# Substitutions in a minibinder against a Rhizobium MIP18 family-like protein

The target was a MIP18 family-like domain-containing protein from Rhizobium.

Target sequence: MTTPQPITDSVVLLALRTIHDPEIGTDIVELGLIYQVEIQPDAAVRIVMTTTTRACPASAFIADAVRERLGTIPGIGRITVDLVYEPPWSPDMIGRLVA

Starting binder sequence: SRRDERELRRLAREFAREMKSTRAEIFREIVEWLLARGRLRLLERIGPQFFRRMERDSGRDFRHYRREFLRILRRLLR

A model of the two together, with the target as the first chain:
């Protein structure tokens, strides 16, 4: 039985890079869709993210994919995914580092 | 060159006009913004991913757009 590794921003973001935006095809981290990653001491994780448009028909799919992918990380706690649209996504967000 | 930049913008505009979809218009905006900032390596990754996704979703062949996009972009990267 292996002990869990600490849950870090890097671990979470690396996992999120496996998820590709269903409309554009670029991974959701590179596309700038991840606004914030919050990690609590008990390994609970909150993702604040957006979509390329408010009318994106795959918004629920992306949020579900994030929950499922992060749920496979050993030792992870409760996962919360908040879809927000302020600020609205724009191309200037592509390639930014997540704080 | 500025000629190559204009060609790439025109290609993205033509695709958006043909598809008449929000996702194609967003891609056109991505092309415009990344070209203006000289982010050519990002375009090299994003463009093929976008056209492949469009092909999968529509069942249509966009090889011409994908080939022309890369051809022009490779000239810009030299």

All structures and binding outcomes were a model's predictions, not measurements.

## I26T + L42Y + Q49D

The mutant I26T + L42Y + Q49D had greatly reduced predicted binding, so the starting design remained the incumbent. Binder I26, on helix 2, had rested against target T52, T53 and W89. On helix 3, L42 had met target E30, while Q49 had contacted target G25 and hydrogen-bonded to target T26. The mutant could not be placed reliably, and no single substitution could be blamed.

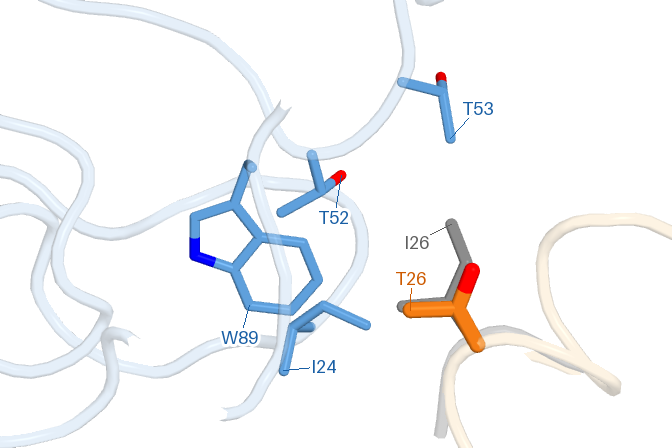
Binder I26T, with the old side chain gray and the new one orange, beside target I24, T52, T53 and W89 in blue. Throughout, dashed lines are the polar contacts of just the one model drawn; the description keeps to bonds found in a majority of the models.

## R23S

R23S alone sharply reduced predicted binding. The arginine, on binder helix 2, had lain against target E23 and hydrogen-bonded to its backbone. Serine was probably too short to keep that bond, although no dependable complex was obtained to confirm this.

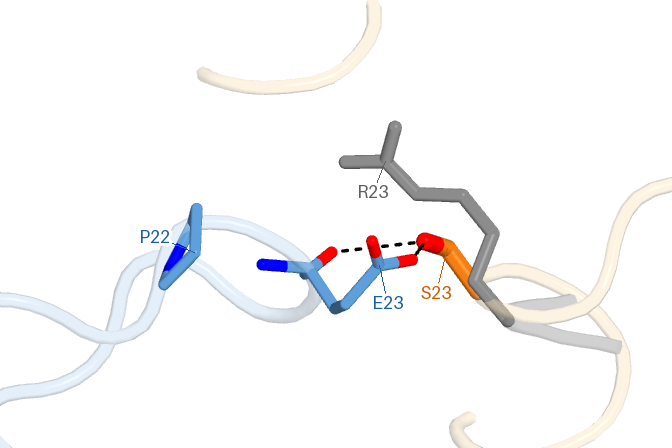
Binder R23S beside target P22 and E23.

## R53V

R53V greatly improved predicted binding and became the incumbent. On binder helix 3, R53 had only grazed the target stretch from H20 to G25, whereas valine settled against target I24 and G25. A compact nonpolar group plausibly suited this patch of loop better than a long, charged one. Elsewhere, binder R56 gained a hydrogen bond to the backbone of target P22, and binder I30 lost contact with target I24.

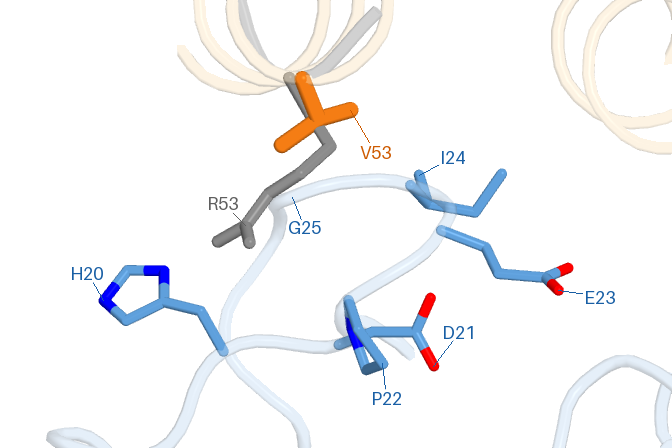
Binder R53V beside target residues H20 through G25.

## Q49L

Q49L caused a large reduction in predicted binding. The glutamine had contacted target G25 and hydrogen-bonded to target T26, a bond that leucine's side chain cannot make. The site may have preferred a polar group, but the mutant gave no trustworthy pose to inspect.

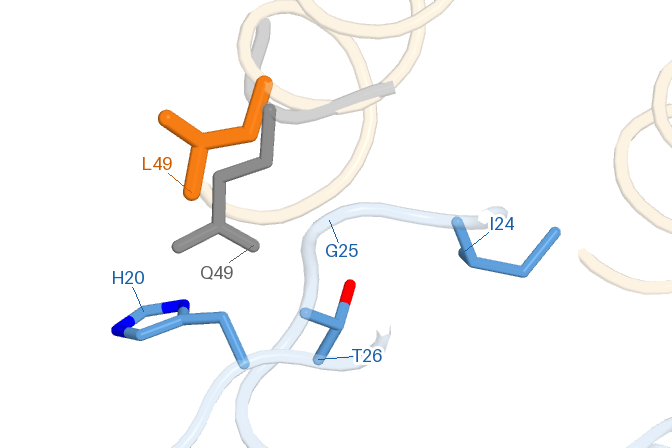
Binder Q49L, overlaid on the earlier pose, with target H20, I24, G25 and T26.

## R39Y + F50L + R56F

Together, R39Y + F50L + R56F strongly reduced predicted binding. Binder F50 had engaged target I24 through both packing and a hydrogen bond between backbones, and binder R56 had bonded to the backbone of target P22. R39, in a binder loop, had merely brushed target I94 and G95. Losing the ring at 50 or the donor at 56 could have mattered, but the mutant's placement was uncertain and the effects were inseparable.

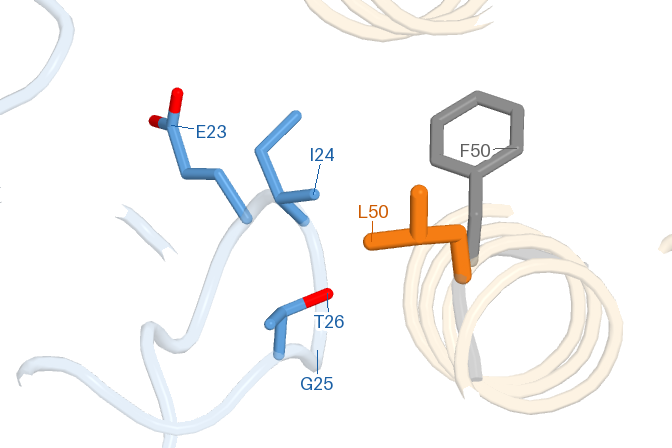
Binder F50L, overlaid on the earlier pose, with target E23 through T26.

## I30T + I46H + Q49L

With I30T + I46H + Q49L, predicted binding was greatly reduced. Binder I30 had nestled among target W89, P91 and I94, and binder I46 against target T26. More polar replacements may have fitted poorly, but no reliable complex emerged, and Q49L had already caused a large loss by itself.

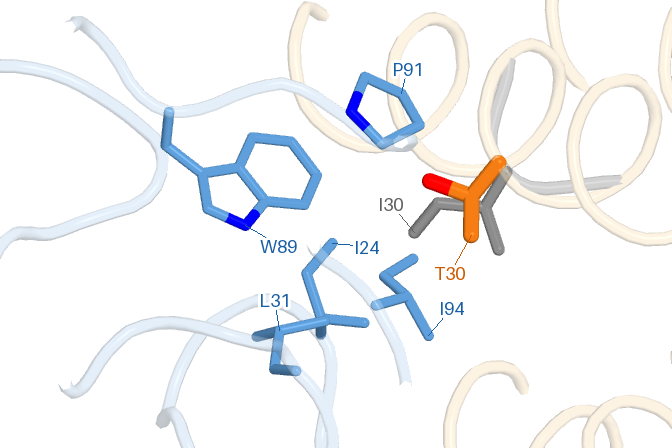
Binder I30T, overlaid on the earlier pose, with target I24, L31, W89, P91 and I94.

## R23S on the R53V background

Repeated on the incumbent, R23S again greatly reduced predicted binding. Serine still touched target E23 but lacked the hydrogen bond to its backbone. Binder V53 lost target I24 and G25, and binder Q49 also lost G25, although binder L42 gained target I94. Shortening one side chain on helix 2 thus appeared to loosen helix 3 from the target loop.

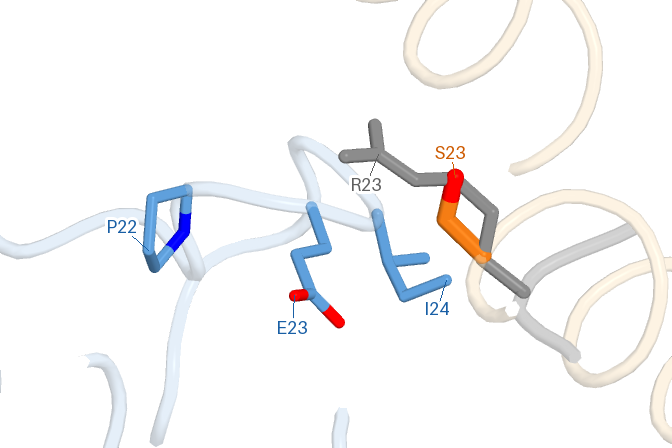
Binder R23S beside target P22, E23 and I24.

## R45H

R45H reduced predicted binding. On binder helix 3, R45 had formed a salt bridge with target E30, whereas histidine only skimmed target T26 and E30. Being shorter and mostly uncharged, it probably could not sustain the ion pair.

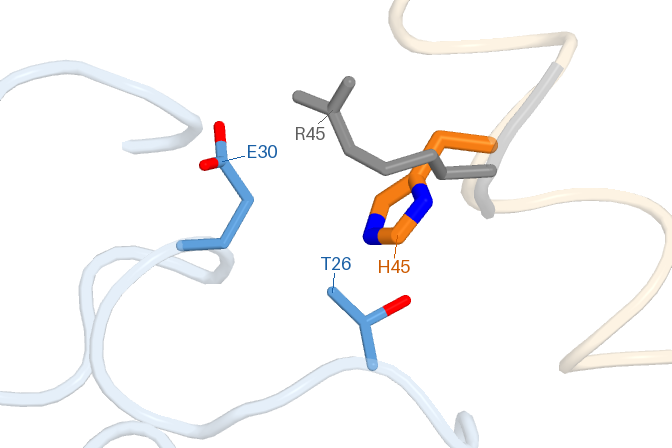
Binder R45H beside target T26 and E30.

## R23S + I26T + W33T

R23S + I26T + W33T improved predicted binding, and all three substitutions were carried forward. The smaller helix 2 residues kept their packing partners: S23 with target E23 (without the hydrogen bond), T26 with target I24 and W89, and T33 with target P91 and D92. Binder R37 gained a salt bridge to target D92, binder L42 reached target I94, and binder V53 exchanged target I24 and G25 for E23.

Since R23S alone had been harmful, one or both threonines apparently offset its cost. Trimming several side chains together may have let the helix seat differently.

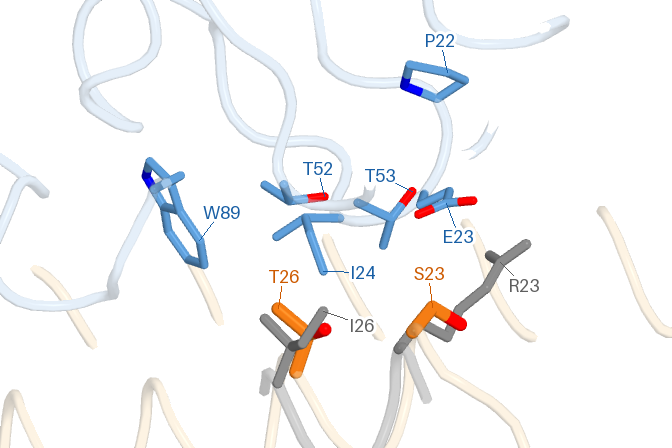
Binder I26T and R23S with target P22, E23, I24, T52, T53 and W89.

## L77A

L77A left predicted binding essentially unchanged and was not kept. Neither leucine nor alanine at this helix 4 position made lasting contact with the target.

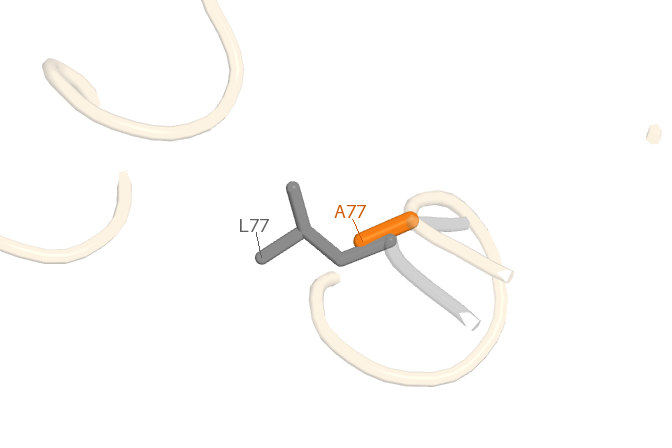
Binder L77A, with no target residue near enough to draw.

## L73V

With L73V, predicted binding stayed about the same, and the incumbent stood. This helix 4 residue likewise lacked a consistent target partner before and after substitution.

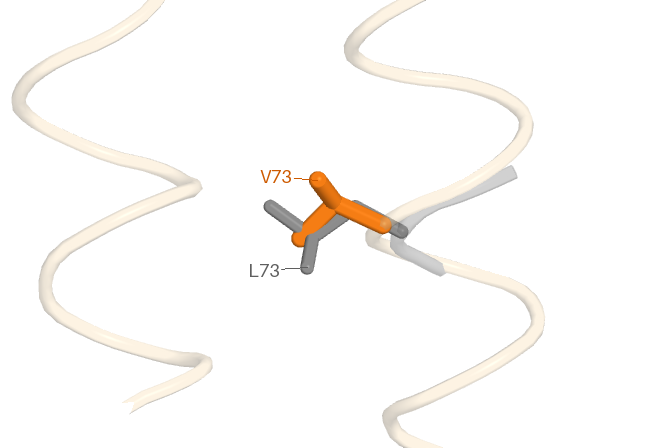
Binder L73V, with no target residue within drawing range.

## L42R + Q49K + D57N

L42R + Q49K + D57N, all on helix 3, sharply reduced predicted binding. Binder L42 had leaned on target E30 and I94, but arginine scarcely reached I94 and G95. K49 kept only a glancing contact with target T26, losing the hydrogen bond and the packing against target G25. Position 57 stayed at the fringe of target P22. Placing a charge beside nonpolar I94 was a plausible cause, though this mutant did not isolate it.

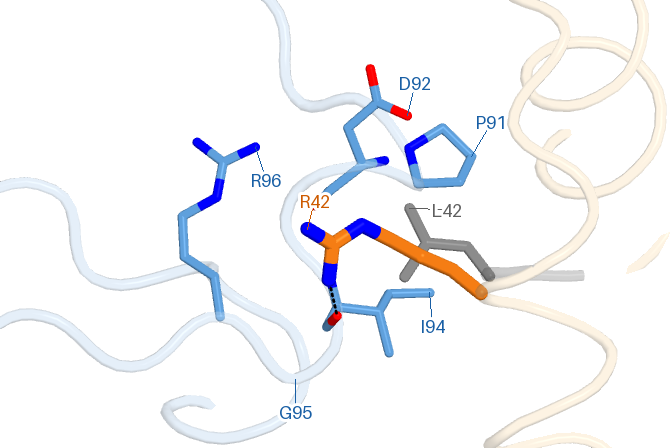
Binder L42R, with the old binder overlaid on the new pose, near target P91, D92, I94, G95 and R96.

## R37K

R37K made no appreciable difference to predicted binding and was not adopted. Lysine at this helix 2 position lost the salt bridge and only grazed target D92, suggesting that the bridge contributed little.

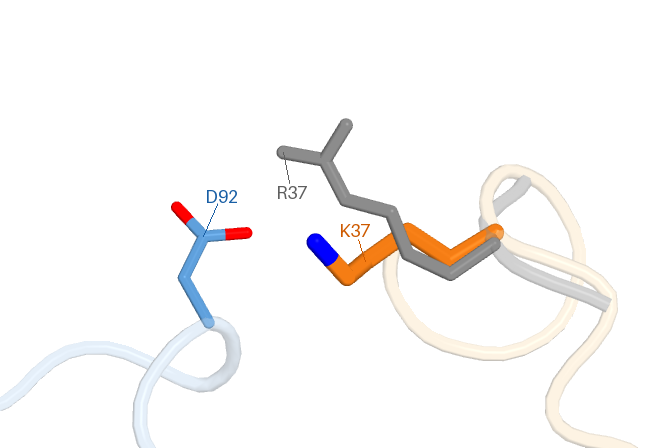
Binder R37K beside target D92.

## L35V + Q49K + D57N

The mutant L35V + Q49K + D57N showed improved predicted binding and became the incumbent. Binder N57 hydrogen-bonded to the backbone of target P22, which aspartate had hardly reached; unlike a carboxylate, an amide can donate such a bond. K49 still lay against target G25 but lacked glutamine's bond to target T26. Position 35, on helix 2, had no persistent target contact with either side chain.

Q49K and D57N had fared much worse alongside L42R, which pointed to that arginine as the earlier liability, although an indirect benefit from L35V could not be excluded.

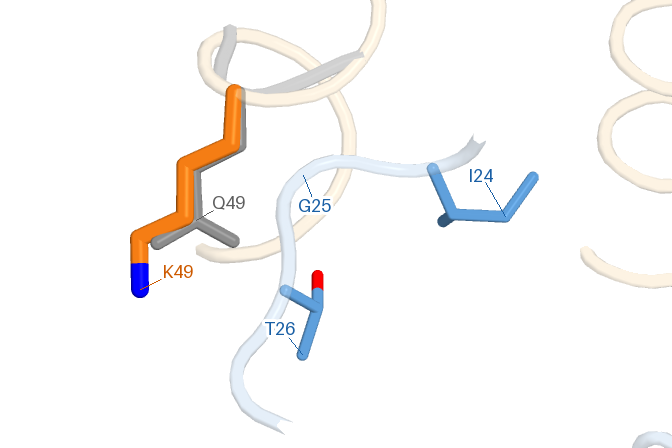
Binder Q49K beside target I24, G25 and T26.

## T33W + F50Y + V53Y

T33W + F50Y + V53Y brought a large reduction in predicted binding. Binder W33 added target S90 to P91 and D92, while Y53 met target I24 and G25 and bonded to the P22 backbone. Binder T22 and S23 also gained hydrogen bonds to target E23. However, Y50 lost the backbone bond to target I24 while remaining against it, and binder T26, I30 and R37 lost their interactions with target W89, I94 and D92, respectively. The added bulk may have disturbed contacts worth more than those it created.

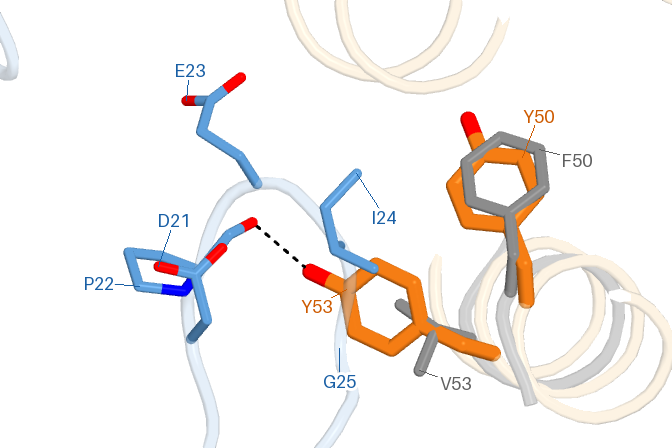
Binder V53Y and F50Y, with the old binder overlaid on the new pose, near target D21 through G25.

## I30V + K49R + F50M

After I30V + K49R + F50M, predicted binding was greatly reduced. The binder shifted, and V30 kept target P91 and I94 but not W89. R49 stayed against target G25 and M50 against target I24, but the backbone bond to I24 disappeared, as did the bond from binder N57 to target P22. A shorter side chain at 30 or the missing ring at 50 may have loosened the fit, though none of the three substitutions was tested alone.

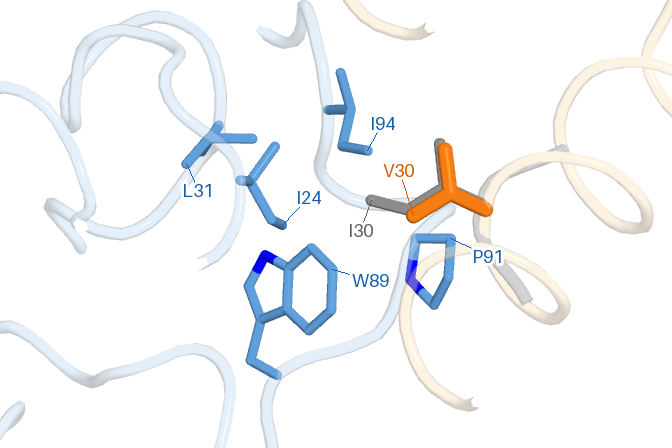
Binder I30V with target I24, L31, W89, P91 and I94.

## Final design

The best design carried R23S + I26T + W33T + L35V + Q49K + R53V + D57N. Its predicted binding was greatly improved over the start, and its interface was modelled with confidence.

Final binder sequence: SRRDERELRRLAREFAREMKSTSAETFREIVETLVARGRLRLLERIGPKFFRVMERNSGRDFRHYRREFLRILRRLLR

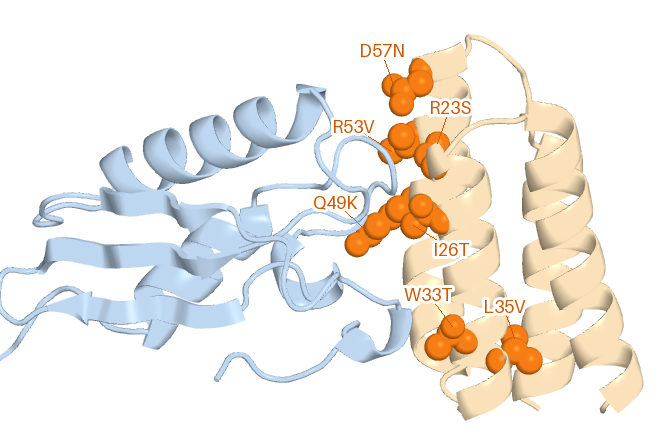
The final complex, with the target pale blue, the binder pale orange and the side chains that differ from the start as orange spheres.

## What the predictions favored

Binder helices 2 and 3 carried the interface, mainly against target P22 to T26 and W89 to I94. The predictions favored nonpolar side chains at its center: I30 against target W89, P91 and I94, L42 and I46 against target I94, and F50 against target I24. Every mutant that altered these fared much worse, though always with accompanying substitutions. Compact valine at 53 gave the only gain traceable to one substitution.

Around this center, the predictions favored arginine at 45 for target E30, a long side chain with a polar tip at 49, and probably a hydrogen-bond donor such as N57 for the target P22 backbone. Small polar residues at 23, 26 and 33 were favored as a set, whereas the substitutions tried at 37, 73 and 77 mattered little.

The predictions argued against serine at 23 on its own, histidine at 45 and leucine at 49. Less certainly, they also disfavored arginine at 42, replacing F50, and crowding the interface with several larger aromatic side chains.